# Side-chain substitutions in a minibinder against a Trp operon repressor

## The starting design

The starting design is a 66-residue minibinder that lays two helices against the Trp operon repressor of Candidatus Dojkabacteria, whose sequence here may cover only one domain.

Target: MPPGISIIMNNEDTLADLSKAVMKLRDSKEVASFLKDILTRSELEIVLLRWRVAGLLDQGLPYTQIERETGASSATIAKVSEFLKYGYDGYRIAIDRTKKR

Starting design: SDDDEDDTAQTVGLLAAAIGVVQDNIDELQNSENAGDEDTQARIIFLQILLQQLKMLMEKFKRKLD

Computed backbone of the complex, before any changes:
Amino acid sequence: MPPGISIIMNNEDTLADLSKAVMKLRDSKEVASFLKDILTRSELEIVLLRWRVAGLLDQGLPYTQIERETGASSATIAKVSEFLKYGYDGYRIAIDRTKKR
Amino acid sequence: SDDDEDDTAQTVGLLAAAIGVVQDNIDELQNSENAGDEDTQARIIFLQILLQQLKMLMEKFKRKLD
């Protein structure tokens, strides 16, 4: 079997194996471990930054204040704002559950 | 318990952020001057697979909040 075709077939097998593994993750601690394993340190830092930005946007803070408090660029803040409004509802659900009082 | 529900909600938020980061990385690689390289294409394929897994995982944890 040619190496290039083998790589493509391995990606399909890897997807099936990964999908099974992902569906067995049971709680937030296992998900956190998964993210730390699969993301680079730099990527993980950006993930945490975006989650913090989403919370501040929901509080109504202006972009300039969010930039000062987090160091996030205005482009990043705009991306998070767009995803908060039009994404997969993940930010919205998570924020609403943490605000519940 | 209430600690588990708060952790689940935070997990959904972190997964949403991770989806956004991975999507941006895919877009950046697709627009790079190296986009035609076989190594770059292999990395894009890997990130696309990861993106789908993160979406599946987020949907799973969203259902735990229902």
């Amino acid at each position: 079997m040619p190496p290039g075709i083998s790589i493509i077939m391995n990606n399909e097998d890897t997807l099936a194996d990964l999908s099974k593994a992902v569906m067995k993750l049971r709680d937030s601690k296992e998900v956190a471990s998964f993210l730390k394993d699969i993301l680079t340190r730099s990527e993980l830092e950006i993930v945490l930054l975006r989650w913090r930005v989403a919370g501040l946007l929901d509080q109504g803070l202006p972009y300039t204040q969010i930039e000062r408090e987090t160091g996030a660029s205005s482009a990043t803040i705009a991306k998070v704002s767009e995803f908060l409004k039009y994404g997969y509802d993940g930010y919205r659900i998570a924020i609403d559950r943490t605000k519940k009082r | 318990s209430d600690d588990d529900e708060d952790d689940t909600a935070q997990t959904v938020g972190l997964l949403a952020a991770a989806i956004g980061v991975v999507q941006d990385n895919i877009d950046e690689l697709q627009n790079s001057e190296n986009a035609g390289d076989e190594d770059t294409q292999a990395r894009i394929i890997f990130l696309q697979i990861l993106l789908q897994q993160l979406k599946m995982l987020m949907e799973k944890f969203k259902r735990k909040l229902d």

The binder's first helix runs past target V31, V47, W51, G90 and Y91, and its D24 forms salt bridges with target R50 and K79. The second helix covers a hydrophobic surface including target L18, V22, F34 and I38, and its lysines hydrogen-bond to target loops. All structures and effects on binding described here are computed, not measured, and may be mistaken.

## A16T

Binder A16, in the first helix, lies against target G90 and Y91. With threonine in its place, predicted binding is improved, and the substitution is kept. T16 has the same neighbours, while binder L14 gains contact with target V47 and binder D66 pairs with target R97. The slightly larger, branched side chain may fill this site more snugly.

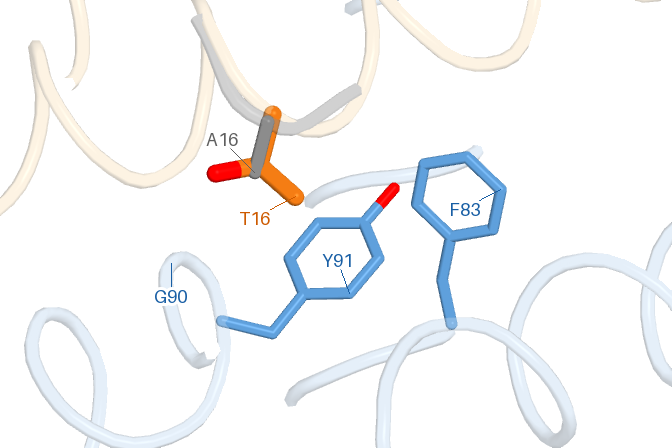
A16T beside target F83, G90 and Y91, with the old side chain gray, the new one orange and target residues blue. Only one of the repeated predictions is pictured each time, with dashes for its possible hydrogen bonds; the discussion ignores those that don't recur across predictions.

## D6K/F46W/L54V

All three binder residues are peripheral: D6 grazes target R101, F46 target I8, and L54 target F34 and L35. The mutant scores above the best design so far and replaces it. K6 brushes target R97 and T98, neither W46 nor V54 holds a lasting contact, and the D66 salt bridge disappears. These contacts do not explain the gain, and no single substitution can be credited.

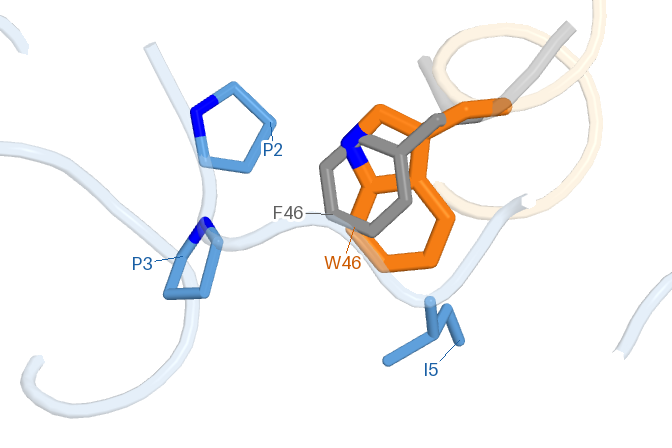
F46W with target P2, P3 and I5.

## A18M/F61N

Binder A18 lightly contacts target L35 and V47, while F61, late in the second helix, rests on target R26, D27 and V31. The mutant is a much poorer predicted binder and is discarded. M18 reaches target L35, but N61 only skims V31, and binder V21 loses target E43, I46 and V47. Removing the aromatic cover, crowding the first helix, or both could be responsible.

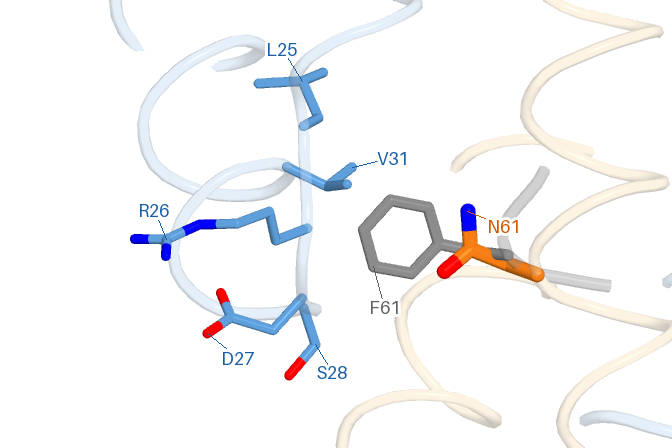
F61N with target R26, D27 and V31.

## Q10V/V12H

In the first helix, Q10 leans on target W51 and V12 on target G90 and A94. Predicted binding is sharply reduced, so neither substitution is retained. V10 merely grazes target T98, and H12 meets G90 and I93. Binder L15 and I19 lose target L35 and F83 respectively, suggesting that the helix shifts, perhaps because histidine is too bulky for this close approach.

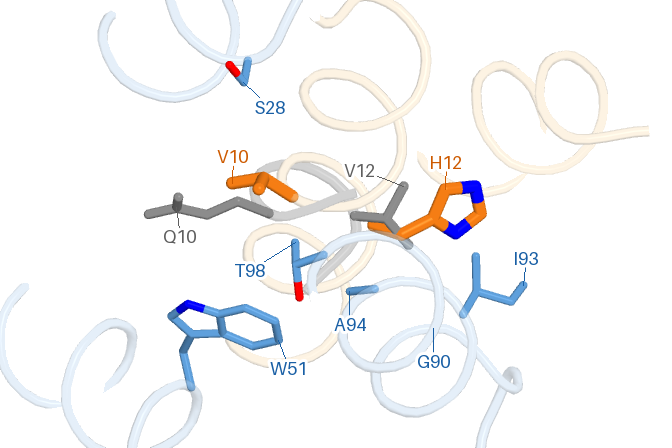
V12H and Q10V with target W51, G90, I93 and A94.

## L65Y

Near the binder's C-terminus, L65 contacts target I93 and R97, and its backbone hydrogen-bonds to R97. The tyrosine mutant scores below the best design so far and is dropped. Y65 keeps R97 but loses I93, and the salt bridge between binder E5 and R97 breaks. Leucine probably fits beside the aliphatic I93 better than a flat ring does.

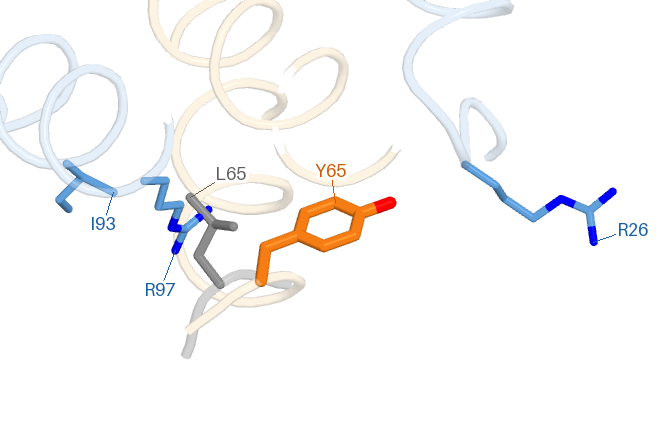
L65Y with target I93 and R97.

## L47Y/Q53L

In the second helix, L47 has no persistent partner, whereas Q53 sits against target L18, S19 and V22 and hydrogen-bonds to S19. This mutant is a better predicted binder and becomes the best design so far. Y47 hydrogen-bonds to target E43. L53 gives up the S19 bond but adds target L15 to its neighbours, and binder W46 now meets target I38. Both a new polar contact and a hydrophobic residue in a largely hydrophobic patch are plausible benefits, though their shares cannot be separated.

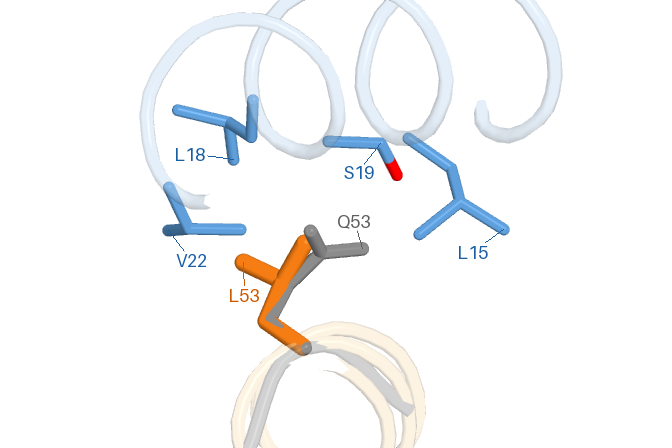
Q53L with target L15, L18, S19 and V22.

## T11Y/D39F

Binder T11 touches target V31, and D39 makes glancing contact with target I5. With aromatic residues at both sites, predicted binding is reduced, and the pair is set aside. Y11 spreads across target S28, V31 and A32, F39 finds no stable partner, and binder W46 loses target I38. The wider footprint of Y11 may not compensate for that loss or for an exposed phenylalanine.

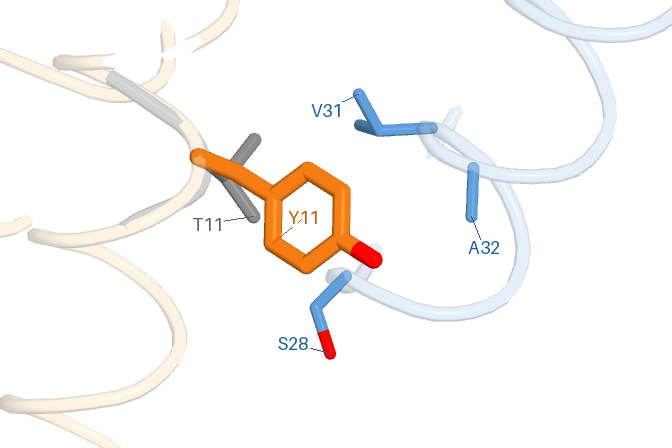
T11Y with target S28, V31 and A32.

## T16N/K60M

Binder T16 now lies against target F83, G90 and Y91, while K60 touches target M23 and hydrogen-bonds to the backbone of target M23 and L25. The mutant scores below the best design so far, which stands. N16 keeps the same neighbours. M60 still touches M23 but cannot make those hydrogen bonds, and binder W46 leaves target I38. The missing bonds are a likely cost, and a more polar asparagine among aromatic rings may be another.

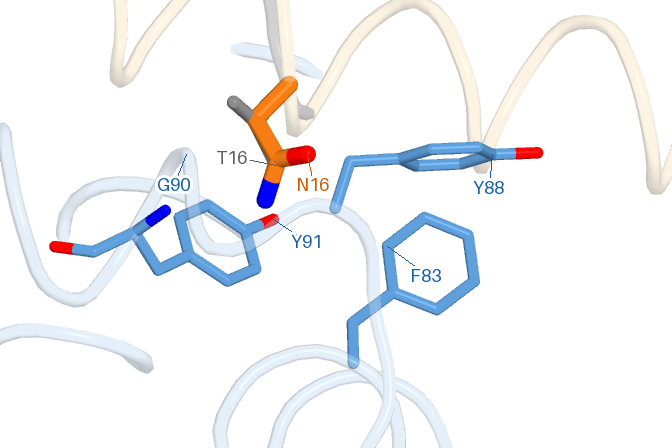
T16N with target F83, G90 and Y91.

## L57D

Binder L57, in the second helix, occupies a pocket formed by target V22, L25, V31 and F34. Aspartate here gives a far poorer predicted binder and is rejected. Of the pocket residues, D57 reaches only V22. A short, charged side chain presumably leaves the pocket underfilled and is costly to strip of water.

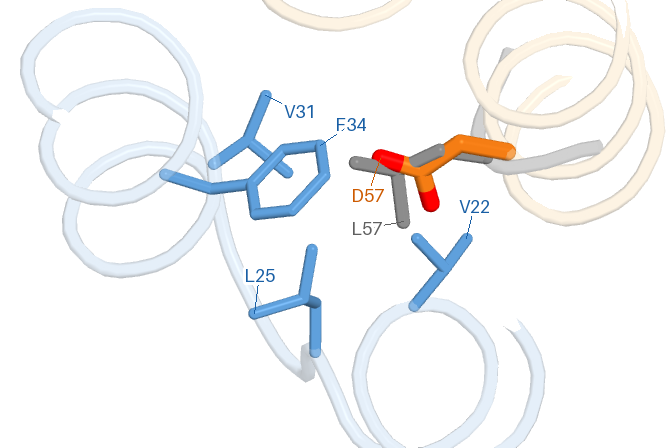
L57D with target V22, L25, V31 and F34.

## G20T/K55E/L65K

Binder G20 comes just within reach of target R50 and F83, K55 leans on and hydrogen-bonds to target Y88, and L65 contacts target I93 and R97. The mutant scores far below the best design so far and goes no further. T20 hydrogen-bonds to R50 and meets F83, which binder I19 loses. E55 keeps only the hydrogen bond to Y88, and K65 disengages. Repulsion between K65 and R97 could contribute, as could crowding at position 20.

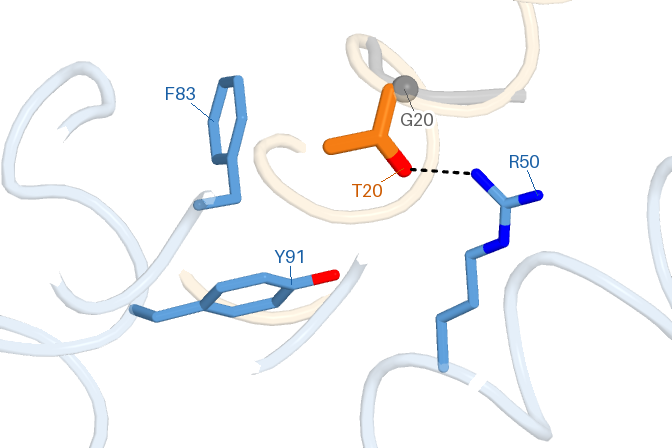
G20T with target R50, F83 and Y91.

## I49V

Binder I49, in the second helix, rests against target N11. Shortening it to valine leaves predicted binding essentially unchanged, and isoleucine stays. V49 only brushes target L15 and L18, so the extra carbon of isoleucine appears to contribute little.

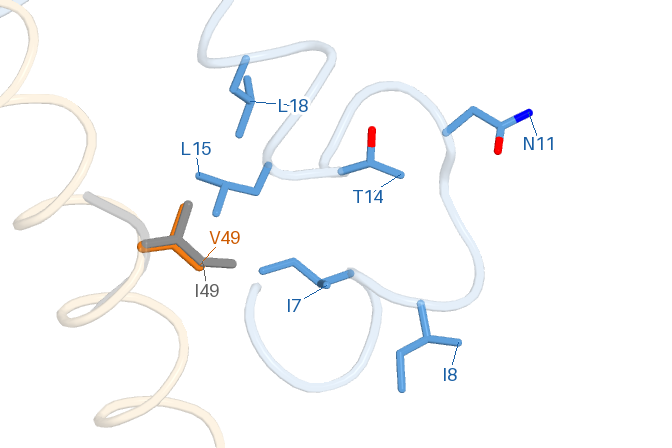
I49V with target N11, L15 and L18.

## L57F

Here phenylalanine replaces the binder leucine that sits among target V22, L25, V31 and F34. Predicted binding is greatly reduced, and leucine is retained. F57 misses V31, and along the same helix W46, L53 and M56 lose target I38, S19 and M23 respectively. The ring may prop the helix away from the target. Together with L57D, this suggests that the pocket selects for shape as well as hydrophobicity.

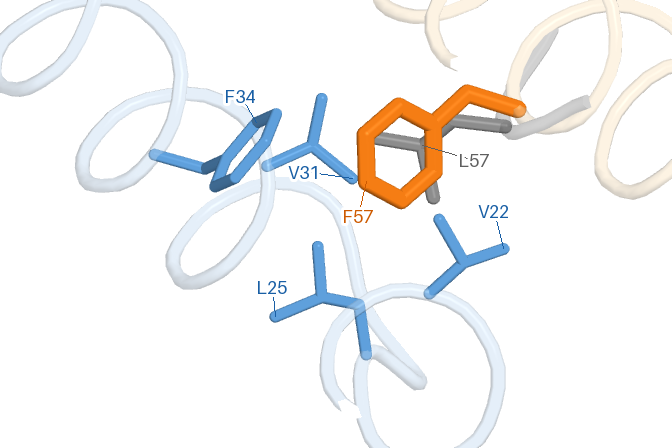
L57F with target V22, L25, V31 and F34.

## Q10H/A17S

Binder Q10 at this stage grazes target W51 and T98, and A17 nestles against target V47 and Y91. The mutant scores about level with the best design so far and is not adopted. H10 lies against W51 and hydrogen-bonds to it, while S17 bonds to Y91 and to the backbone of V47 and W51. These bonds may simply replace ones otherwise made with water.

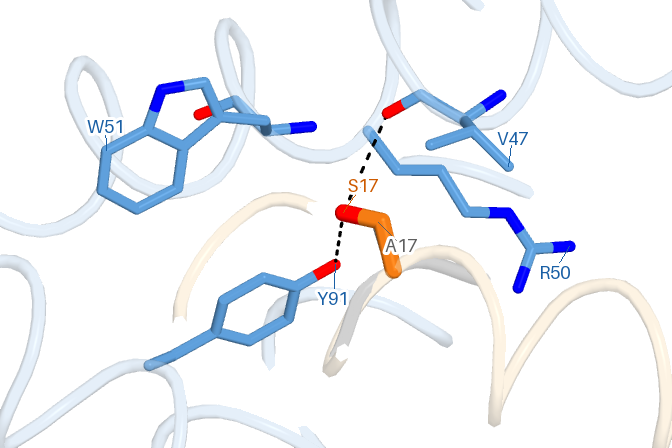
A17S with target V47, W51 and Y91.

## L15R

Binder L15, midway along the first helix, contacts target V31 and L35. The arginine mutant is a far poorer predicted binder and is abandoned. The model cannot place it reliably on the target, so no new contacts can be described. A long, charged side chain is probably hard to accommodate against these aliphatic residues.

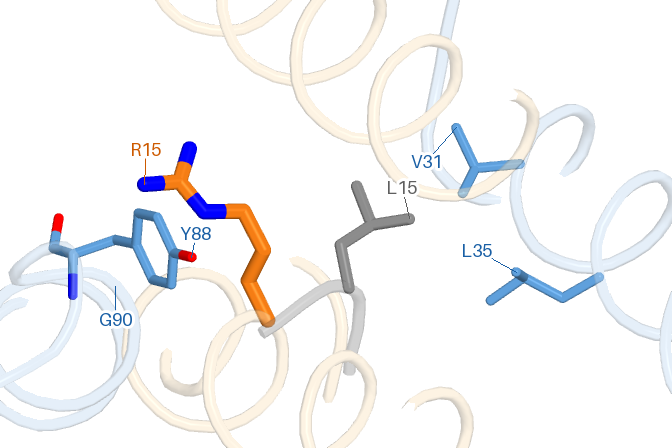
L15R laid onto the earlier design's pose, with target V31, L35, Y88 and G90.

## K6D/T16A/L53V

Binder K6 lies along target T98 and R101, close to the latter's like charge. T16 contacts target F83, G90 and Y91, and L53 contacts target L15, L18, S19 and V22. Predicted binding is reduced, and all three substitutions are left behind. D6 makes no lasting contact, A16 loses F83, and V53 retains only L18 and V22. Smaller side chains probably underfill the latter two sites, consistent with the earlier gain from A16T alone.

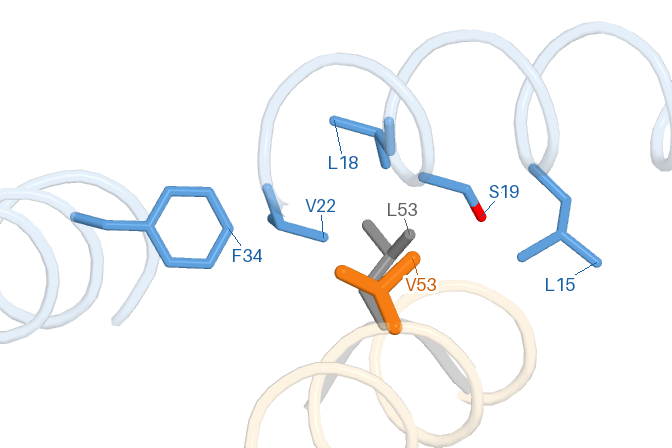
L53V with target L15, L18, S19 and V22.

## L15F/A18M/V21F

In the first helix, L15 touches target V31 and L35, A18 touches target V47, and V21 lies across target E43, I46, V47 and R50. The mutant scores below the best design so far and is not taken forward. F15 loses L35, M18 extends to target L35 and L39, and F21 keeps its neighbours. Binder N25, L50 and L57 lose target E43, I38 and V31 respectively, suggesting that the combined bulk displaces both helices.

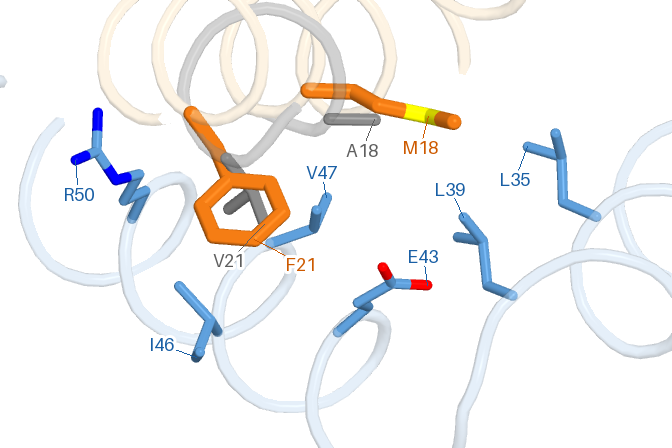
V21F and A18M with target L35, L39, E43 and V47.

## What the target wants from a binder

The best design overall carries D6K/A16T/F46W/L47Y/Q53L/L54V. It scores far above the starting design, and its interface is predicted with confidence.

Final design: SDDDEKDTAQTVGLLTAAIGVVQDNIDELQNSENAGDEDTQARIIWYQILLQLVKMLMEKFKRKLD

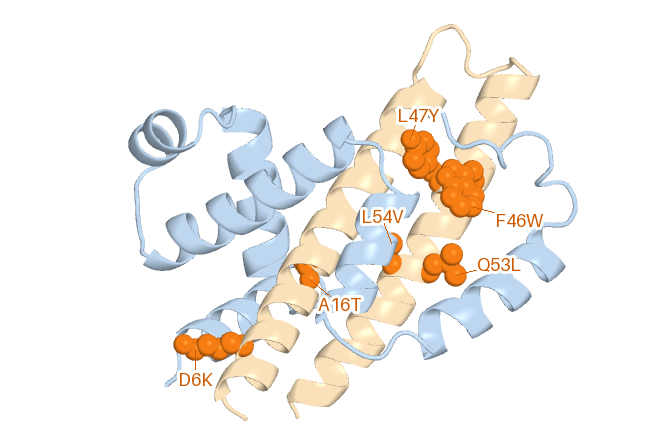
The final complex, with the target pale blue, the binder pale orange and side chains that differ from the start as orange spheres.

The predictions favor closely fitting side chains on both binder helices. The clearest evidence, from single substitutions, supports leucine at 57 in the pocket of target V22, L25, V31 and F34, leucine at 15 against target V31 and L35, leucine at 65 beside target I93, and threonine at 16 against target G90 and Y91. Position 49 accepts isoleucine or valine.

Combined substitutions give weaker support for leucine at 53, phenylalanine at 61, small residues at 12, 18 and 20, tyrosine at 47 bonding to target E43, and lysine at 60 bonding to the target backbone. The salt bridges from binder D24 to target R50 and K79 are present in both the starting and final designs but are untested.

The predictions argue against charge at binder positions 15 and 57, aromatic rings in place of leucine at 57 or 65, and combined bulk along the first helix. Added hydrogen bonds or contacts do not by themselves improve predicted binding, particularly when existing contacts are lost elsewhere.